Changes to a minibinder against a VapC family toxin

The binder covered a patch of helices and connecting loops on the type II toxin-antitoxin system VapC family toxin of Nguyenibacter vanlangensis. Valine, leucine and proline made up much of this surface, with acidic and other polar residues among them. The 67-residue starting design met it mainly through its second and third helices. All structures and binding changes described here were predicted by computation, and none was observed in an experiment.

Target sequence: MYFDSQALTALLSDEALARKLAPAIQADWKRMTTPLAVVETVLALGKPHEPGKTHAETQDAVASFLDAHDIELRDMPPGSKLVPLAGEAAGNIAAPDVVHCLNAACAAYYEMEMFRIDDALAALPGLPGLQSRDTTGDVDSEI

Starting design: DKKRREYYERLKELLKRLKKVIGGEVGDEIVRTYKRVFLQLFDEDNLVEMFLYSLEKKVEKMEKEAR

Computed backbone of the complex, before any changes:
């Protein structure tokens, strides 16, 4: 699984979400991110005027999160691979932004699937009232 | 060539602005990361333009939040 800045930002800003998704985060034994995703996360969460949430403290929080979940920090791909893969990602995304295209290119280069919060939530087993409301009786066949 | 040099000068200006908001070792590390990513992209004008635009918007937002 490849963790981009969107995933890291969500998981670091919401402890309850991170706890709920901890099994999904660790489901794949290969877990990675890149320096771009880390830096983007620090910029998204850092607050220059808020004690405990400065950019330096946020950087430490990101590093601790990667370590706690055994998420490997791998280098950016070489430009000869990154550029064509980013172009392919841009062709496959309805409203691409460059950072999303670069993250998708990193995931593709390392042959990783991207970790998506919404997909991980939808895949959680047995949560009451979560999946399609199949619980009002025994078995609900509309799903 | 000359276009590549202009892109790099634009990057340097944006990173100076970023460093004014985020000082210290964390600021230096962020600057190094963006420089490294830029170097991976520098042969493709469209990606470089999009990257610099995205960075500029982030820098503008951070400058507003720091005021």
């Amino acid at each position: 699984m490849y963790f981009d800045s969107q995933a890291l930002t969500a998981l670091l800003s919401d402890e309850a979400l991170a706890r709920k998704l901890a099994p999904a985060i660790q489901a794949d034994w290969k877990r990675m991110t890149t320096p771009l995703a880390v830096v983007e996360t620090v910029l998204a969460l850092g607050k220059p005027h808020e004690p405990g949430k400065t950019h330096a403290e946020t950087q430490d929080a990101v590093a601790s999160f990667l370590d706690a979940h055994d998420i490997e920090l791998r280098d950016m791909p070489p430009g000869s691979k990154l550029v064509p893969l980013a172009g392919e990602a841009a062709g496959n995304i309805a409203a691409p932004d460059v950072v999303h295209c670069l993250n998708a290119a990193c995931a593709a280069y390392y042959e990783m699937e991207m970790f998506r919060i919404d997909d991980a939530l939808a895949a959680l087993p047995g949560l009451p009232g979560l999946q399609s409301r199949d619980t009002t009786g025994d078995v609900d066949s509309e799903i | 060539d000359k276009k590549r040099r202009e892109y790099y000068e634009r990057l340097k200006e944006l990173l100076k602005r970023l460093k004014k908001v985020i000082g210290g070792e964390v600021g230096d590390e962020i600057v190094r990361t963006y420089k490294r990513v830029f170097l991976q992209l520098f042969d493709e004008d469209n990606l470089v333009e999009m990257f610099l635009y995205s960075l500029e918007k982030k820098v503008e937002k951070m400058e507003k939040e720091a005021r």

Each round began from the best design so far and was judged against it. Every change was made to the binder.

Round 1. Q40W+L47V changed both contacting helices. Q40, in helix 2, had rested against target P78, G79 and L82 and hydrogen-bonded to the G79 backbone, while L47, in helix 3, lay on target V83 and A86. The predicted result was a large loss of binding relative to the starting design. The tryptophan met target M76 and G79 without that hydrogen bond, the valine only grazed target V98, and binder V37 lost its contacts with target L36 and M76. A bulky ring and a shortened side chain could each have spoiled the fit.

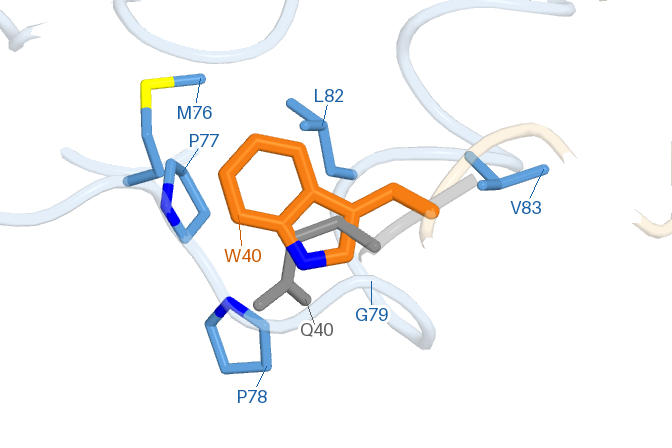
Q40W is shown near target M76, P78, G79 and L82, with the old side chain gray, the new one orange and target residues blue. Only one of the repeated predictions is pictured each time, with dashes for its possible hydrogen bonds; the description keeps to bonds found in a majority of the models.

Round 2. L41K+K58R replaced a helix 2 leucine that touched target L82 and L102, and a helix 3 lysine that formed a salt bridge with target E40. The pair seemed to hurt predicted binding badly. The variant could not be placed on the target with confidence, so its contacts were unknown. Putting a charge among leucines was the likelier cause, since arginine kept the charge at position 58, but the changes were not separated.

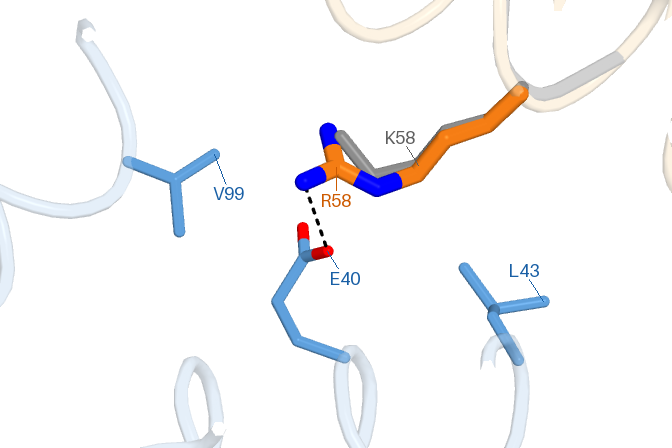
K58R is shown with target E40, L43 and V99.

Round 3. E29P put proline into helix 2, where the glutamate had only brushed target Q59. The variant was predicted to be neither appreciably stronger nor weaker, and was not kept. Proline brushed Q59 too, although binder V26 lost contact with that residue. Proline often disrupts helices, but may have been tolerated this near the start of one.

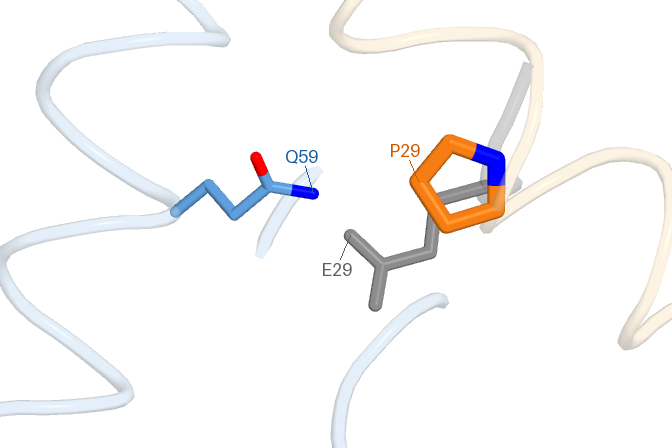
E29P is shown beside target Q59.

Round 4. I30Y replaced a helix 2 isoleucine seated on target V39 and L43. In the modelled complex, it was a strongly affinity-reducing change. Tyrosine kept those neighbors, reached target V42 and hydrogen-bonded to target Q59, but binder V26 came away from target H55. The ring was probably too large for the space and displaced nearby packing, so its added contacts brought no net benefit.

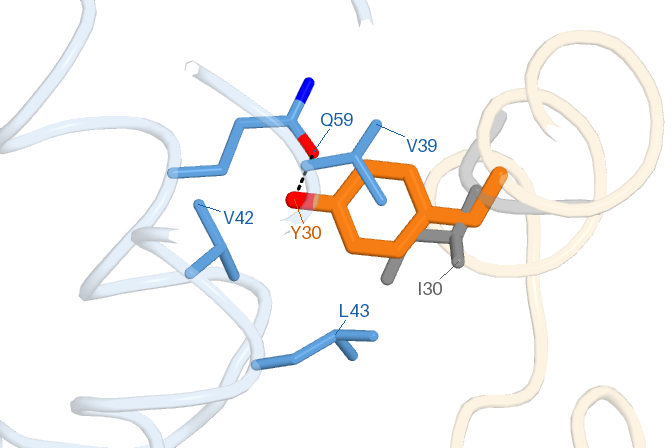
I30Y is shown among target V39, V42, L43 and Q59.

Round 5. T33I+L41S changed helix 2 where T33 touched target P35 and V39 and L41 touched target L82 and L102. The complex was predicted to be much looser than that of the best design so far. Isoleucine kept the threonine's partners, whereas serine made only marginal contact with target L82 and V83. Lost hydrophobic packing at position 41 was the plausible reason, in keeping with round 2, though T33I may have contributed.

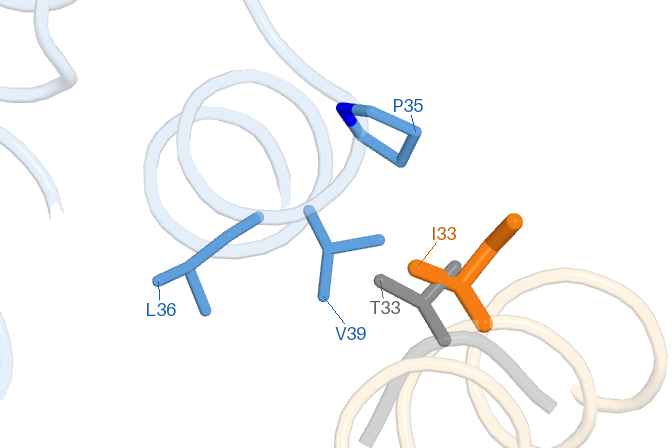
T33I is shown with target P35, L36 and V39.

Round 6. R36L removed a helix 2 arginine that formed a salt bridge with target D75. The variant was computed to be about as effective a binder as the starting design, which stayed in place. The leucine found no lasting partner on the target. The bridge apparently contributed little, as is common for charge pairs that water can reach.

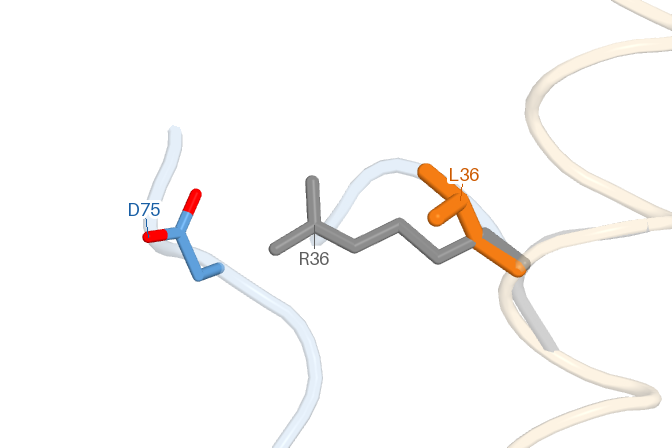
R36L is shown near target D75.

Round 7. L47N replaced the helix 3 leucine lying on target V83 and A86. Predicted binding fell far below that of the best design so far. Asparagine made only glancing contact with target V83 and V98. This isolated change suggested that the site needed a nonpolar side chain with leucine's reach, which also fitted the valine's poor contact in round 1.

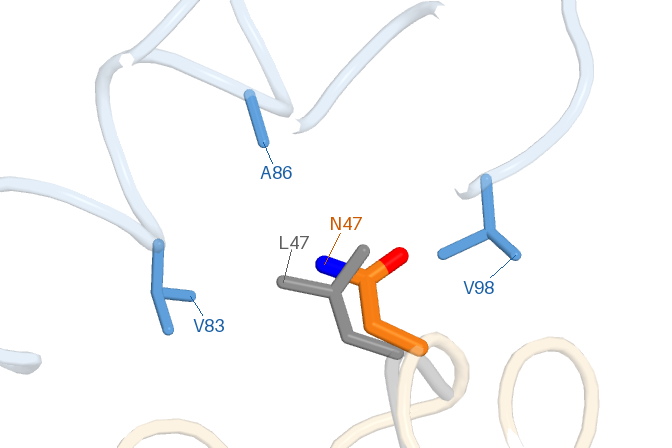
L47N is shown with target V83, A86 and V98.

Round 8. F51L+E65T altered helix 3, where F51 rested on target L102 and E65 skimmed target P48 and H49. Together they appeared to hurt binding in the prediction. Leucine only skimmed target V98 and L102, and threonine held no consistent contact. Binder V21 gained target P48, while binder V37 lost target L36. The smaller residue at position 51 may have left space unfilled, but its share of the loss was uncertain.

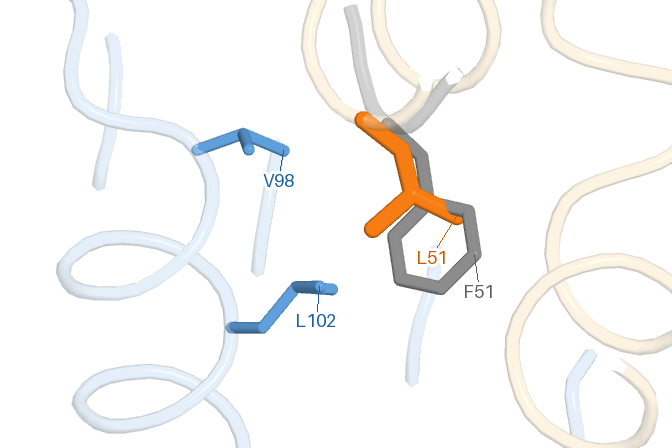
F51L is shown beside target V98 and L102.

Round 9. M50Y+K58R replaced the helix 3 methionine on target V98 and the lysine paired with target E40. Built from the starting design, this variant was predicted to be the weaker binder. Tyrosine still touched V98, and arginine kept the salt bridge while adding target L43, so the contacts did not explain the loss. Arginine did allow a defined complex here, which pointed further toward L41K as the trouble in round 2.

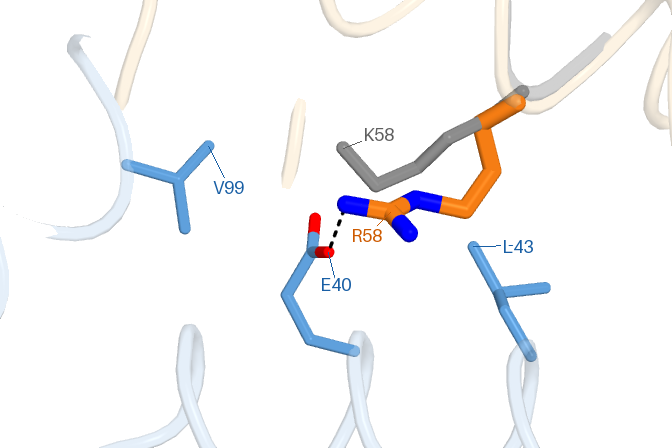
K58R is shown alongside target E40, L43 and V99.

Round 10. V26I+V37K changed helix 2 valines, with V26 against target H55, A56 and Q59, and V37 against target L36 and M76. The combination was predicted to reduce affinity sharply. No reliable arrangement of the complex emerged. A charge forced between leucine and methionine seemed a likelier cause than the extra carbon at position 26, although neither change was tested alone.

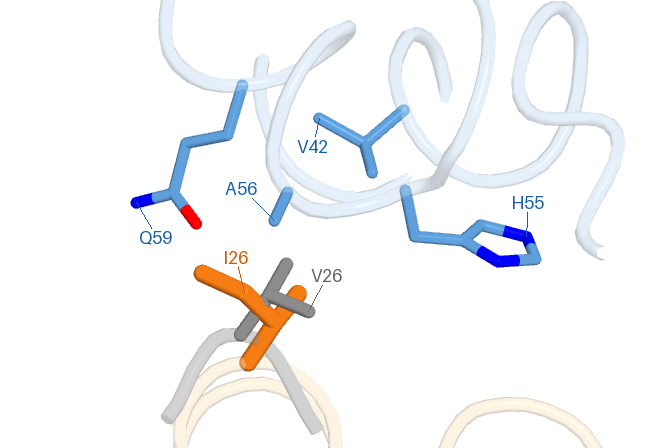
V26I is shown with target V42, H55, A56 and Q59.

Round 11. R36H+Q40K replaced the arginine bridging to target D75 and the glutamine that lay along target P78, G79 and L82 and bonded to the G79 backbone. The modelled complex was tighter, and this variant became the best design so far. Histidine settled against target M76. Lysine ran along target M76, P77, G79 and L82 and hydrogen-bonded to the P77 backbone. Its flexible carbon chain and terminal amine probably suited a loop offering both nonpolar surface and backbone carbonyls, but the gain belonged to the pair.

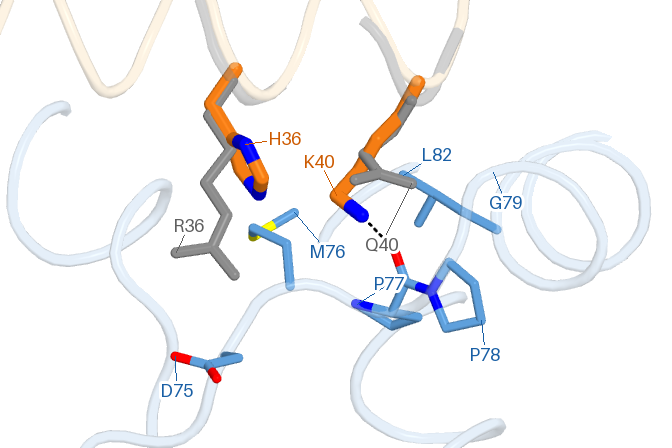
Q40K and R36H are shown with target D75, M76, P77, P78, G79 and L82.

Round 12. V26L+F51M replaced the valine on target H55, A56 and Q59 and the phenylalanine beside target L102. As a variant of the round 11 design, it was a weaker predicted binder. Leucine kept the valine's partners, methionine reached target V98, V99 and L102, and binder K40 gained target P78. However, binder I30 left target L43, and binder E29 lost a hydrogen bond it had been making to target Q59. The new shapes may have shifted helix 2.

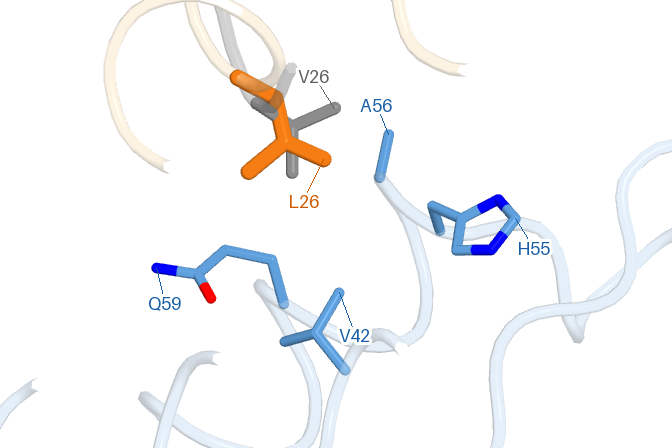
V26L is shown among target V42, H55, A56 and Q59.

Round 13. S54H enlarged a helix 3 serine that had scarcely reached target V98 and V99. The predicted result was a gain in binding, and the change was carried forward. Histidine lay against both valines and hydrogen-bonded to target E40. Binder Y34 added packing with E40, binder K58 shifted its packing from E40 to target L43, and binder F51 eased away from target L102. The ring probably filled a gap while giving the nearby carboxylate a polar partner.

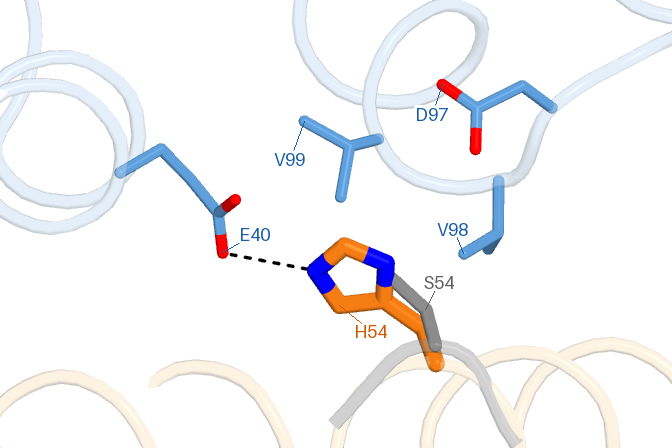
S54H is shown with target E40, D97, V98 and V99.

Round 14. I22Y+K40L replaced a loop isoleucine touching target H55 and the lysine bonded to the target P77 backbone. The pair seemed to weaken predicted binding. Tyrosine touched target L43 as well as H55, and leucine covered target M76, P78, G79 and L82, but its side chain could not make the hydrogen bond. Binder A66 also lost its backbone bond to target H49. As in round 1, losing the bond from position 40 to the target loop may have mattered, though another change accompanied it each time.

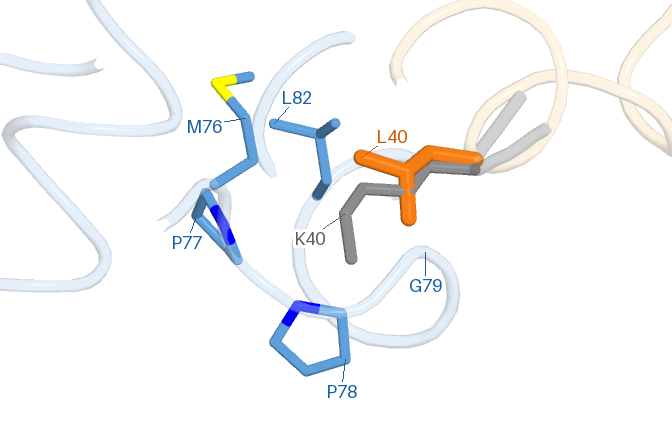
K40L is shown along target M76, P77, P78, G79 and L82.

Round 15. I30M+Y34T changed the middle of helix 2. Both old residues touched target V39 and L43, and Y34 also lay against target E40 and hydrogen-bonded to it. The variant was predicted to be much weaker than the best design so far. Methionine met target V39 and V42, while threonine hardly reached V39. Binder H36 gained a hydrogen bond to target D75, but binder K40 lost its hold on target P77 and G79. Giving up both the packing on L43 and the tyrosine's bond to E40 probably undermined the center of the interface.

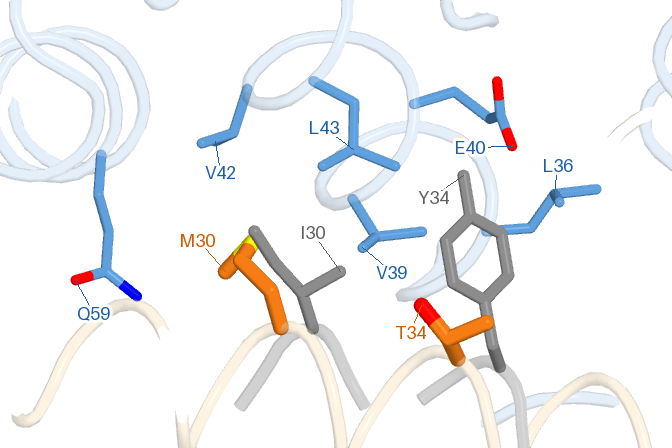
I30M and Y34T are shown with target V39, E40, V42 and L43.

Round 16. F51L+H54N changed helix 3, where F51 now only grazed target V98 and L102, and H54 touched target V98 and V99 and bonded to target E40. This was an affinity-reducing combination in the model. Leucine made the same faint contacts as phenylalanine, while asparagine kept only V98. The packing that binder Y34 and K58 had gained in round 13 disappeared, although binder L41 and A66 picked up target L82 and P48, respectively. Losing the histidine plausibly explained the decline, but F51L had also featured in the loss in round 8.

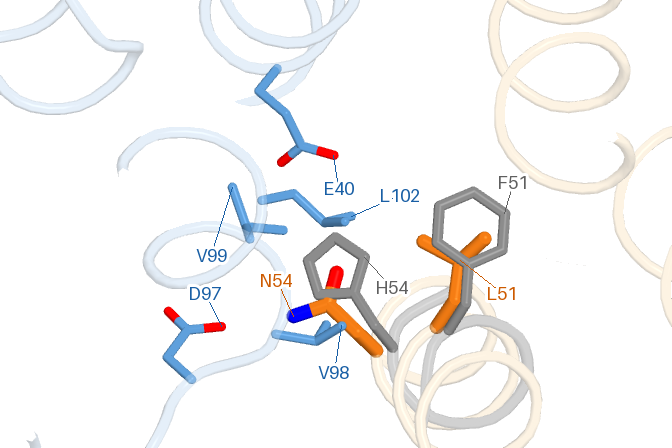
H54N and F51L are shown with target E40, V98, V99 and L102.

Round 17. E29Y+L41I changed helix 2, where E29 lightly touched target Q59 and L41 rested on target L102. The complex was predicted to be tighter than with the round 13 design, and both changes were kept. Tyrosine lay against target V39, and isoleucine turned toward target V83. The ring may have extended the nonpolar coverage, while isoleucine preserved the hydrophobic character that lysine and serine had lacked at position 41. Neither change could be credited alone.

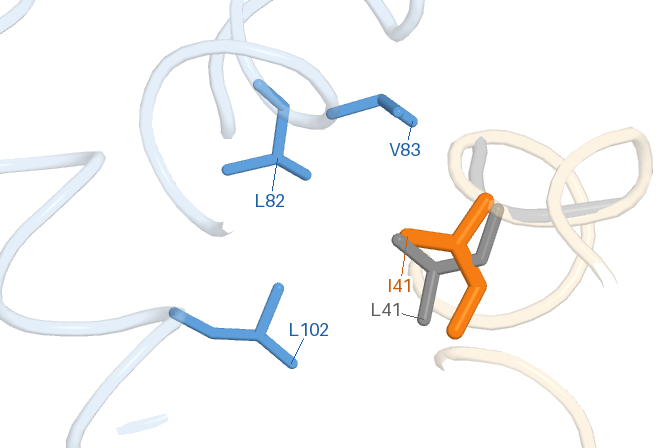
L41I is shown with target L82, V83 and L102.

Round 18. E9R reversed a charge in helix 1, at a position with no persistent target contact. The variant was predicted to bind about as well as the best design so far, and was not kept. Arginine also stayed clear of the target, which probably explained the lack of effect.

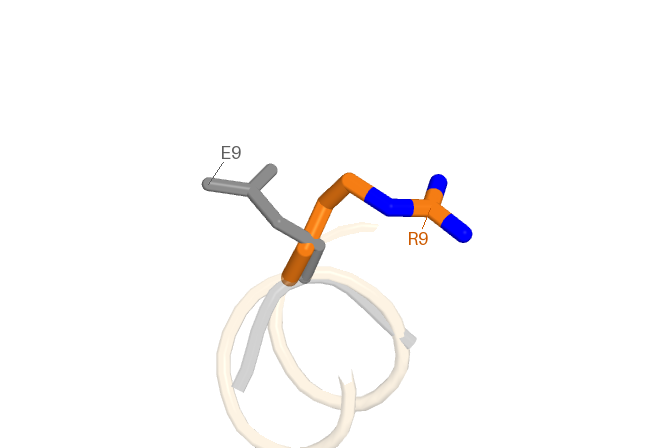
E9R is shown with no target residue close enough to be drawn.

The best design overall came from round 17 and carried E29Y+R36H+Q40K+L41I+S54H. Its predicted binding was far better than that of the starting design, and its interface was modelled with confidence.

Final design: DKKRREYYERLKELLKRLKKVIGGEVGDYIVRTYKHVFLKIFDEDNLVEMFLYHLEKKVEKMEKEAR

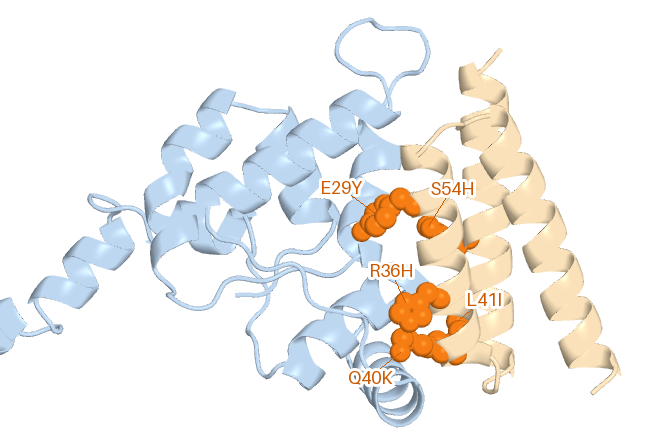
The whole final complex is shown with the target pale blue, the binder pale orange and the side chains that differ from the start as orange spheres.

The predictions favored well-fitted nonpolar side chains across most of this surface. Binder I30 covered target V39 and L43, with Y29 and T33 also on V39. Binder V37 covered target L36 and M76, and I41 and L47 met target V83. The evidence was clearest for isoleucine at position 30 and leucine at 47, where single changes caused large predicted losses. Binder V26, M50 and F51 were best left alone, although each was changed only in combination.

The favored polar residues combined packing with a specific bond. Target E40 was met by binder Y34, H54 and K58, and S54H was the only single change to improve predicted binding. At binder position 40, the preferred side chain was long and flexible, with a donor for the target loop's backbone. The salt bridge to target D75 and the charge at binder position 9 seemed to matter little. The predictions argued against charged or small polar residues at binder positions 37, 41 and 47, against a bulky ring at 30, and against giving up the rings at 34 and 54.